Designing a nanobody against an RNA polymerase subunit

How can a binder cover exposed hydrophobic side chains while satisfying the polar groups among them? That is the problem at this site on an amniote DNA-directed RNA polymerase subunit, where valine, proline and leucine lie beside charged residues and accessible backbone. All structures and outcomes here are computed, so the effects on binding, however reasonable, remain unmeasured predictions.

Target sequence: MAAGCSESPRPPPTGERPVAGPAGVVPCLELPSYAAACALVSGRYSCLVAVPHRRHIALSPRYLSRKRSGIREQLDAELLRYSESLLGVPIAYDNIRVVGELGDIYDDQGHIHLNIEADFVIFCPEPGQKLVGTVNKVSSSHIGCLVHGCFNASIPKPEHMSFEQWQTLEINVGDKLEFDVFRLDSDAAGVFCIRGKLNTE

Starting nanobody: QVQLQESGGGLVQAGGSLRLSCVASGRGARIVNSVWFRQAPGKERKFVAAILDGEPLYAESVKGRFTISRDNAKNTVHLQMNSLKPEDTAVYYCHSGLEGYPGAYWGKGTQVTVSS

Predicted complex (target, then binder):
Amino acid sequence: MAAGCSESPRPPPTGERPVAGPAGVVPCLELPSYAAACALVSGRYSCLVAVPHRRHIALSPRYLSRKRSGIREQLDAELLRYSESLLGVPIAYDNIRVVGELGDIYDDQGHIHLNIEADFVIFCPEPGQKLVGTVNKVSSSHIGCLVHGCFNASIPKPEHMSFEQWQTLEINVGDKLEFDVFRLDSDAAGVFCIRGKLNTE
Amino acid sequence: QVQLQESGGGLVQAGGSLRLSCVASGRGARIVNSVWFRQAPGKERKFVAAILDGEPLYAESVKGRFTISRDNAKNTVHLQMNSLKPEDTAVYYCHSGLEGYPGAYWGKGTQVTVSS
């Protein structure tokens, strides 16, 4: 099975309006606010942590009078995608602050250089850890579920399990399902996703 | 086979110091970005200190007492903890990205206990 995350819709960043595209953009699942994401951190098997991070931001001159909007646009573009600098997948951020004594540093192209800090909630599972998802699809070959409302997970039928055993598991759409992380991946759009396996123990 | 391992924890009296280390094992594994978290019993993991893109950051509760550093030659990240307080008691976890390996990895944790 090609990474079980293929074809999943990409949720929009929290707080942004959907942007009408020229064709076929499927509305994404709703991202949590920062406050909601923080509430999820304490949940069992959340694999979420809160972390501050500093970023160097270069804004084109067109953002001179609206620097906060420009910063948000750059941060929003990173949501739901793995970030090497954050060591995880950001799902929400807040508390943007400009740091350092030099607020405006212009380069030779007129861009404004800022150092900022923000608080992020990141999703950072690894293979072998457990997660909880809400089941949104049950098929003969796999169970699909949603972790934290924004990450698709696919859990295939184990090879050792007969089709009849699979059909009798009584796993239904809407159920909370604990599963193990088998592999982490990204879909064609770069959005983080999970291939899981059933807890057999 | 990539693993992160913390070391340097232990029991120490208030006011004392400990130096934690985080070492990556695995062929060609080099620590690039690293964060220390800590978890007290019954509580969520809390940020302690990070070295991200070469820049150190600290939680307000440890600023001035803890120092994070990276030793590229030894492929090790250190957390020097000075002026320890009982509220620093926790399991300390290293969370690091490794050059050449996708994603980020968690260590298994090292216990730090600060007695009054």
């Amino acid at each position: 099975m090609a990474a079980g995350c293929s074809e999943s819709p990409r949720p929009p960043p929290t707080g942004e309006r959907p942007v009408a595209g020229p064709a076929g953009v499927v509305p994404c699942l709703e991202l949590p606010s920062y406050a909601a994401a923080c509430a999820l951190v304490s949940g069992r098997y959340s694999c979420l942590v809160a972390v501050p991070h500093r970023r160097h931001i270069a804004l084109s001159p067109r953002y001179l009078s609206r620097k906060r909007s420009g910063i948000r646009e750059q941060l929003d573009a990173e949501l739901l995608r793995y970030s090497e600098s954050l060591l995880g997948v950001p799902i929400a951020y807040d508390n943007i602050r400009v740091v350092g004594e030099l607020g405006d540093i212009y380069d030779d192209q007129g861009h404004i250089h800022l150092n900022i800090e923000a608080d992020f909630v990141i999703f950072c599972p690894e293979p072998g850890q457990k997660l909880v998802g809400t089941v949104n699809k049950v098929s003969s070959s796999h169970i699909g579920c949603l972790v934290h409302g924004c990450f698709n997970a696919s859990i295939p039928k184990p090879e050792h399990m007969s089709f009849e055993q699979w059909q009798t598991l009584e796993i239904n759409v809407g159920d909370k399902l604990e599963f193990d992380v088998f592999r982490l991946d990204s879909d064609a759009a770069g959005v983080f996703c999970i291939r899981g396996k059933l807890n057999t123990e | 086979q990539v693993q992160l391992q913390e070391s340097g924890g232990g029991l120490v009296q208030a006011g004392g110091s400990l130096r934690l280390s985080c070492v990556a094992s695995g062929r060609g594994a080099r620590i690039v970005n690293s964060v220390w978290f800590r978890q007290a019993p019954g509580k969520e993991r809390k940020f302690v200190a990070a070295i991200l893109d070469g820049e150190p950051l600290y939680a307000e509760s440890v600023k001035g007492r803890f120092t994070i550093s990276r030793d590229n030659a030894k492929n090790t990240v250190h957390l020097q903890m000075n002026s320890l307080k009982p509220e620093d008691t926790a399991v300390y976890y290293c969370h690091s990205g490794l050059e050449g390996y996708p994603g980020a990895y968690w260590g298994k944790g090292t216990q730090v206990t600060v007695s009054s």

Numbering runs sequentially along each chain, not by an antibody scheme. At the start, the nanobody's framework residues Phe37, Phe47 and Trp106 cover target Val49, Val51, Pro52 and Cys124. Of its three variable loops, CDR1 and CDR3 meet target Leu87, while CDR2 lies against target His53 and Arg54. Each mutant carries one swap in the nanobody and is compared with the parent, the best design so far.

1. Q: Tyr105, in CDR3, only grazes target Glu126. What comes of swapping Tyr105 to His? A: The mutant scores above the parent and replaces it. His105 also just grazes Glu126, while binder Gly103 loses a backbone hydrogen bond to target Tyr82 and binder Trp106 stops packing against Glu126. These contacts do not explain the gain.

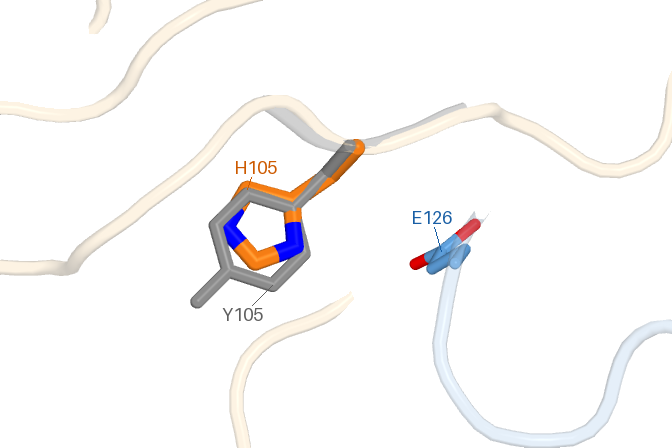
Tyr105 to His beside target Glu126, with the old side chain gray, the new one orange and the target blue. Here and below, any dashes link polar atoms that lie close in one sampled model; some don't hold up in repeat predictions, and the text doesn't count them.

2. Q: Leu52, in CDR2, lightly brushes target Pro52, His53 and Ser85. How does Leu52 to His fare? A: It scores far below the parent and is dropped. No reliable bound arrangement emerges, so one can only infer that a polar ring suits this spot less than an aliphatic side chain does.

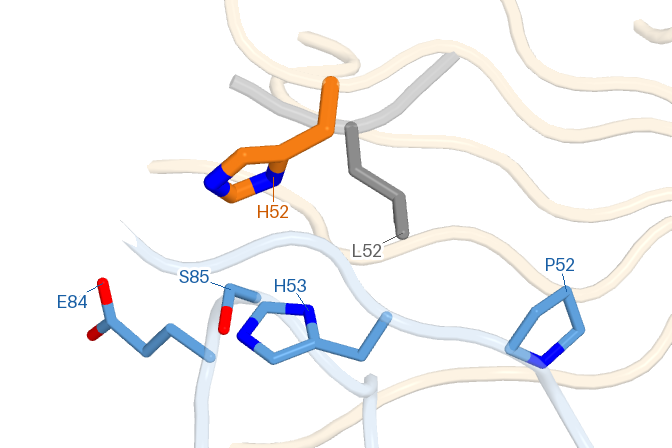
Leu52 to His, laid onto the parent's pose, with target Pro52, His53, Glu84 and Ser85.

3. Q: Asp53, in CDR2, has no lasting contact with the target. What does Asp53 to Asn do? A: The mutant falls far below the parent, which stays. Its position on the target becomes uncertain. Since the swap removes a charge with little change in size, the carboxylate may help organize the loop.

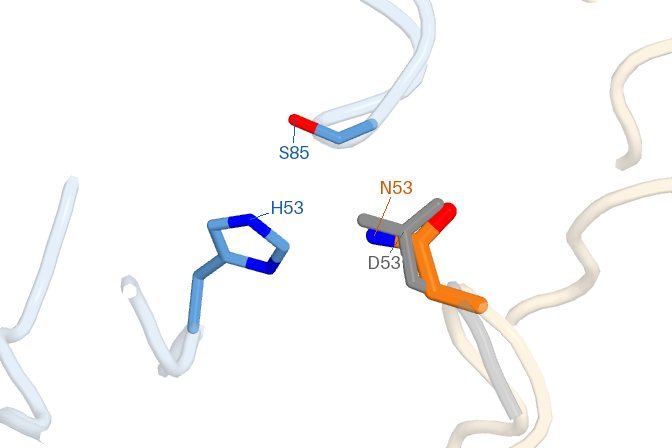
Asp53 to Asn, with target His53 and Ser85.

4. Q: Val32, in CDR1, makes no consistent target contact. Where does Val32 to Thr land? A: Above the parent, so Thr32 is carried forward. It makes no consistent contact either, leaving the gain unexplained at the interface. Perhaps a hydroxyl in place of a methyl better suits the loop's surroundings.

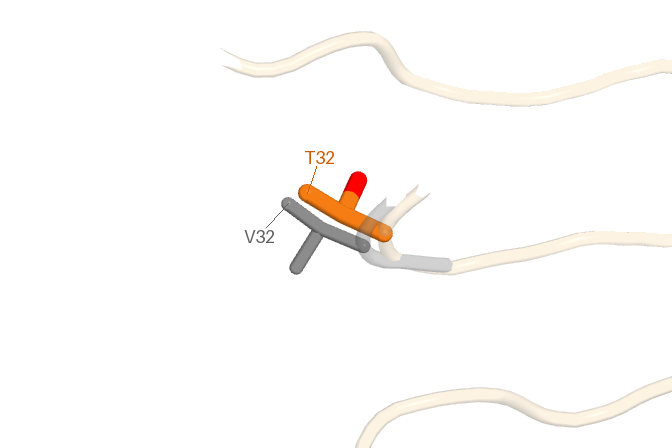
Val32 to Thr, with no target residue near enough to draw.

5. Q: Gly97, in CDR3, is just within reach of target Leu87. What follows from Gly97 to Met? A: This mutant scores far below the parent and is discarded. It cannot be placed on the target with confidence. The loop may need glycine's small size or its unusual backbone freedom.

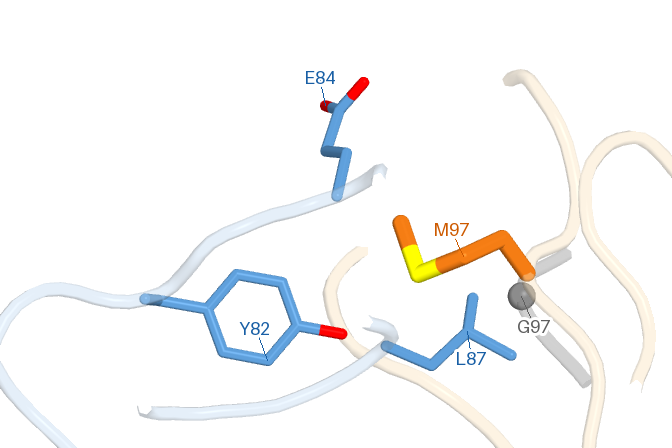
Gly97 to Met, with target Tyr82, Glu84 and Leu87.

6. Q: Ser96, in CDR3, skims target Leu87. How does Ser96 to Arg compare? A: The parent stays, with the mutant far below it. Arginine skims Leu87 too, so the contacts offer no explanation, though a long, charged side chain might disturb the loop.

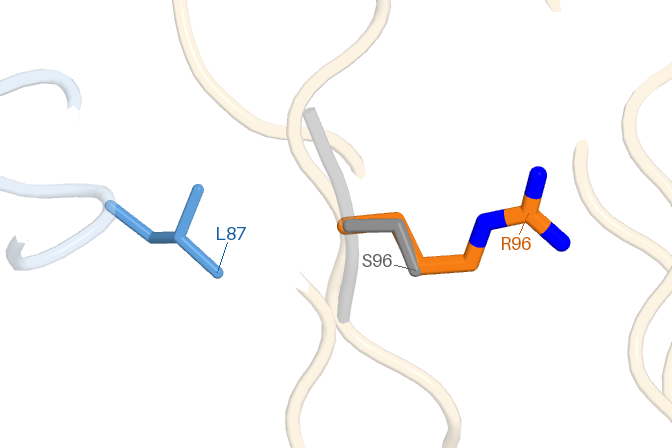
Ser96 to Arg beside target Leu87.

7. Q: In the current parent, Leu52 rests against target His53. What is the effect of Leu52 to Ile? A: Scoring above the parent, this mutant takes its place. Ile52 packs against target Ser85 instead, while binder Glu44 loses its packing with target Ser42, and binder Leu57 with target His53. Branching closer to the backbone may fit better beside Ser85.

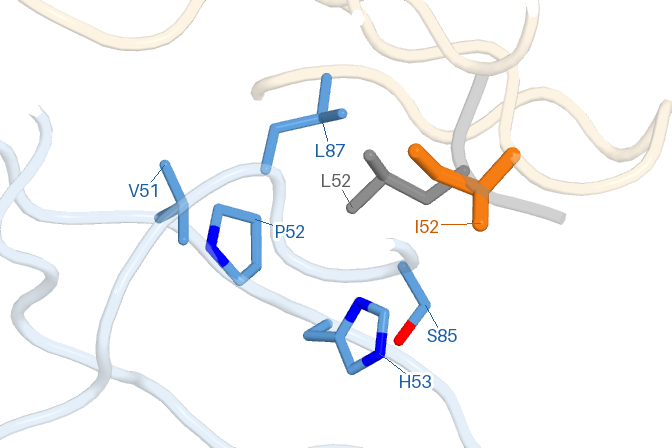
Leu52 to Ile, with target Val51, Pro52, His53, Ser85 and Leu87.

8. Q: His95, in CDR3, lies against target Leu87 and hydrogen-bonds to its backbone. What happens with His95 to Met? A: It scores below the parent, and histidine is kept. Methionine touches target Leu87 and Cys124 but loses the hydrogen bond, a loss the added packing apparently cannot repay.

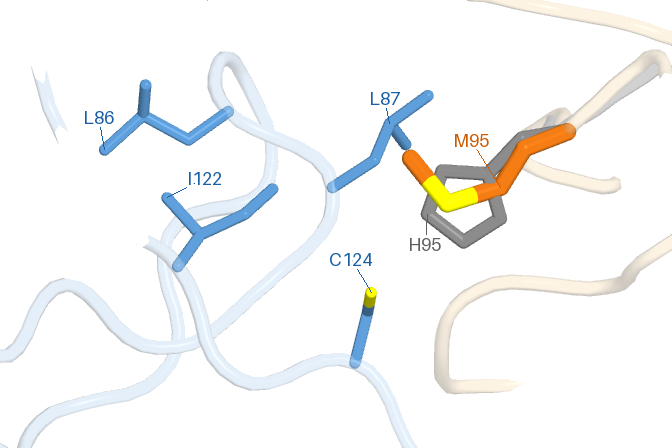
His95 to Met, with target Leu86, Leu87, Ile122 and Cys124.

9. Q: Ile52 sits against target Ser85. How does Ile52 to Trp score? A: Far below the parent, so isoleucine remains. Tryptophan contacts target Val51 and His53, and gains elsewhere include a salt bridge from binder Glu55 to target Arg54. However, binder Asn33 loses its hydrogen bond to the backbone of target Glu84, and binder Phe37 leaves target Val51. The bulky ring probably disrupts more valuable contacts than it creates.

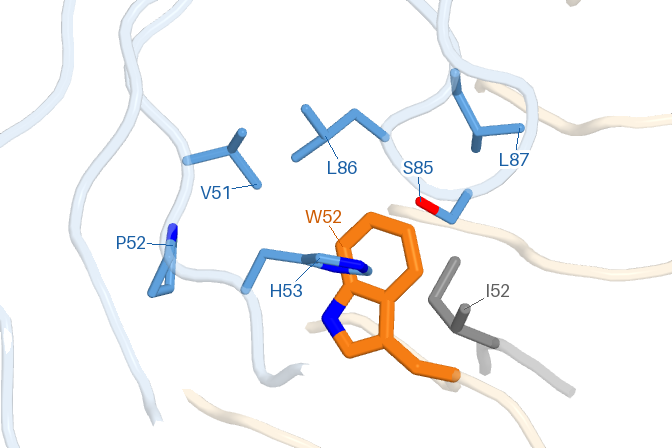
Ile52 to Trp among target residues including Val51, His53 and Ser85.

10. Q: His105 now hydrogen-bonds to target Glu126. What does His105 to Lys bring? A: The mutant scores about level with the parent, which is retained. Lysine barely reaches Glu126 despite their opposite charges. The lost hydrogen bond therefore seems to contribute little, or loose charge attraction may compensate.

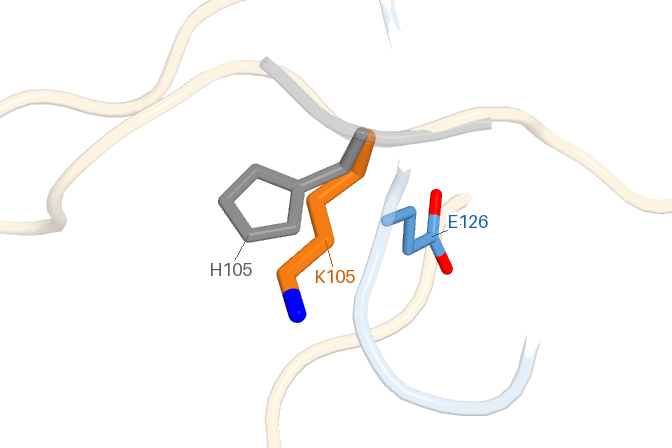
His105 to Lys beside target Glu126.

11. Q: Gly97 makes marginal contact with target Leu87. What results from Gly97 to Pro? A: The mutant ends up far below the parent and is set aside. No dependable complex is predicted. As with methionine, the cause may be added bulk or lost flexibility, especially as proline's ring locks the backbone.

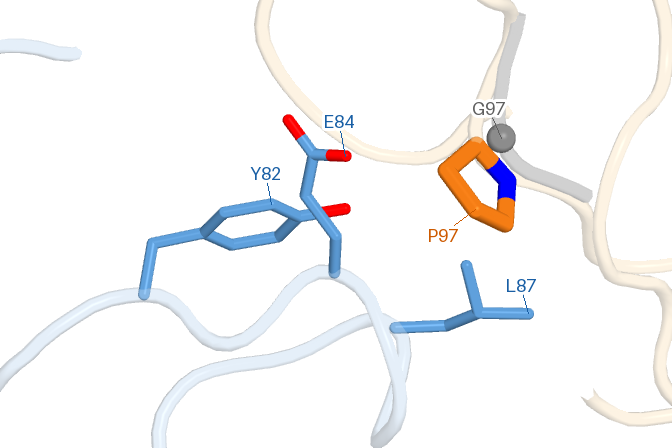
Gly97 to Pro, laid onto the parent's pose, with target Tyr82, Glu84 and Leu87.

12. Q: With Gly97 at the edge of target Leu87, how does Gly97 to Tyr fare? A: It scores far below the parent, and glycine stays. The nanobody shifts, with Tyr97 packing against and hydrogen-bonding to target Asp94. Binder Asn33 loses target Glu84 and Leu87, and binder Ile52 loses target Ser85. The original arrangement probably cannot accommodate the ring.

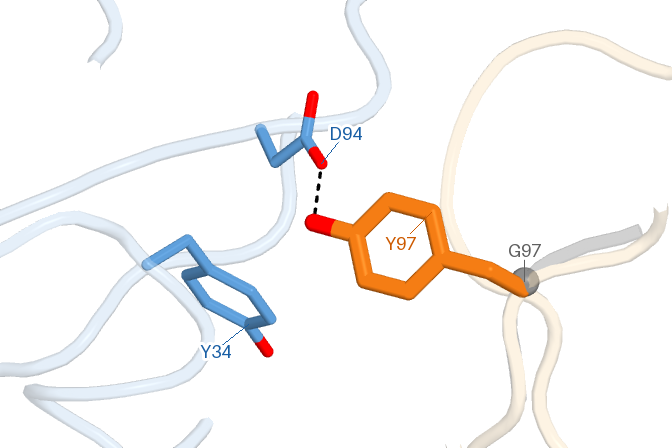
Gly97 to Tyr, with the parent laid onto the new pose, near target Tyr34 and Asp94.

13. Q: Ile52 leans on target Ser85. What comes of Ile52 to Val? A: The two score about the same, and the parent stands. Valine keeps the Ser85 contact, suggesting that a compact, beta-branched hydrophobic shape matters more than isoleucine's extra carbon.

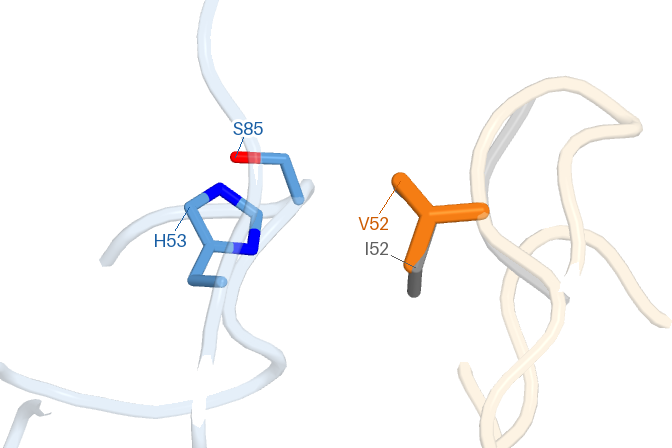
Ile52 to Val, with target His53 and Ser85.

14. Q: Val35, in CDR1, scarcely meets target Leu87. Where does Val35 to Tyr land? A: Roughly even with the parent, and it is not adopted. Tyrosine packs against target Val51, Leu86 and Leu87 and hydrogen-bonds to the Leu86 backbone. Binder Trp106 meanwhile comes away from target Val49, which may cancel the gain.

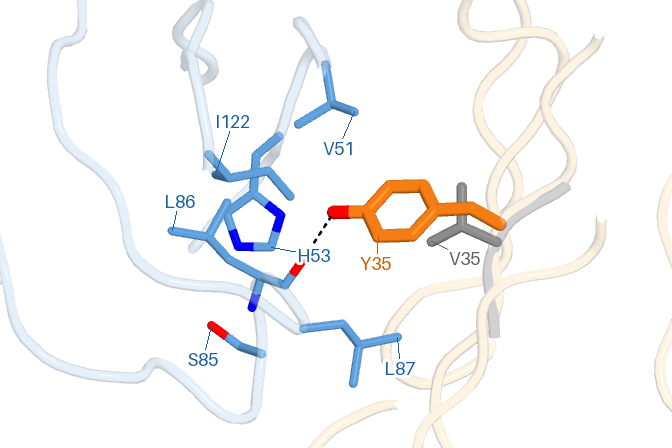
Val35 to Tyr among target residues including Val51, Leu86 and Leu87.

15. Q: Leu57, in CDR2, contacts target Pro52 and Arg54. What does Leu57 to Met do? A: The score hardly moves, and leucine stays. Methionine keeps both contacts and adds target His53 and Glu117. Touching these polar residues may earn too little to offset restraining a more flexible chain.

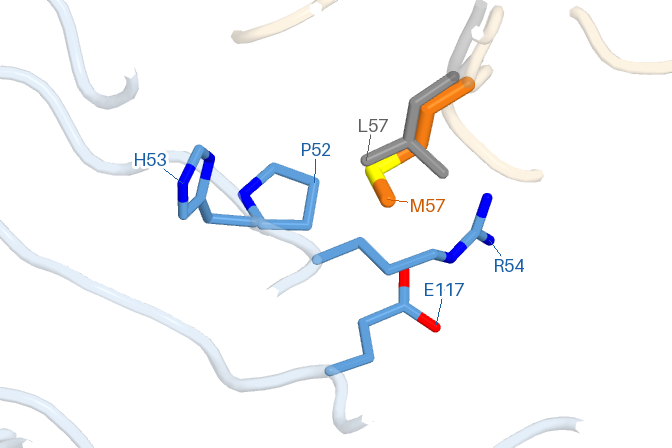
Leu57 to Met, with target Pro52, His53, Arg54 and Glu117.

16. Q: Gly103, in CDR3, brushes target Tyr82. How does Gly103 to Ile compare? A: It scores on a par with the parent and is not kept. Isoleucine packs against target Tyr82 and Glu126, and binder Trp106 regains its packing with Glu126. There seems to be room here, but the contacts do not show why filling it brings no gain.

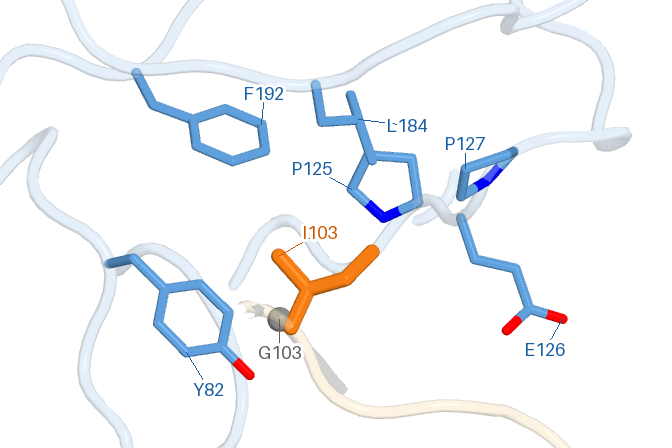
Gly103 to Ile among target residues including Tyr82, Pro125 and Glu126.

The best design overall combines Tyr105 to His, Val32 to Thr and Leu52 to Ile. It scores far above the starting nanobody, and its interface is confidently predicted.

Final nanobody: QVQLQESGGGLVQAGGSLRLSCVASGRGARITNSVWFRQAPGKERKFVAAIIDGEPLYAESVKGRFTISRDNAKNTVHLQMNSLKPEDTAVYYCHSGLEGYPGAHWGKGTQVTVSS

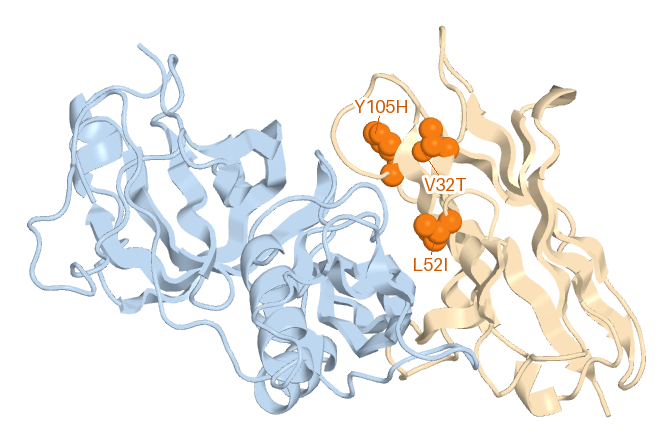
The final complex, with the target pale blue, the nanobody pale orange and the changed side chains as orange spheres.

For this target, the predictions favor a hydrophobic face supported by backbone hydrogen bonds. Aromatic binder residues Phe37, Phe47 and Trp106 cover target Val49, Val51, Pro52 and Cys124, although no swap tests them. Binder Asn33, His95 and Ala104 surround target Leu87, with Asn33 and His95 bonding to the backbones of target Glu84 and Leu87 respectively. The binder's own backbone, at Ala104 and Trp106, bonds to target Tyr82 and Glu126.

Among the binder positions varied, the predictions favor isoleucine or valine at 52, hydrogen-bonding histidine at 95, threonine at 32, and histidine or lysine at 105. They also favor keeping Asp53, Ser96 and Gly97, however little these touch the target. The larger side chains tried at 35 and 103, and methionine at 57, add contacts without improving predicted binding. The swaps to avoid put aromatic rings at 52, remove the charge at 53, give up the hydrogen bond at 95, or add bulk at 96 or 97.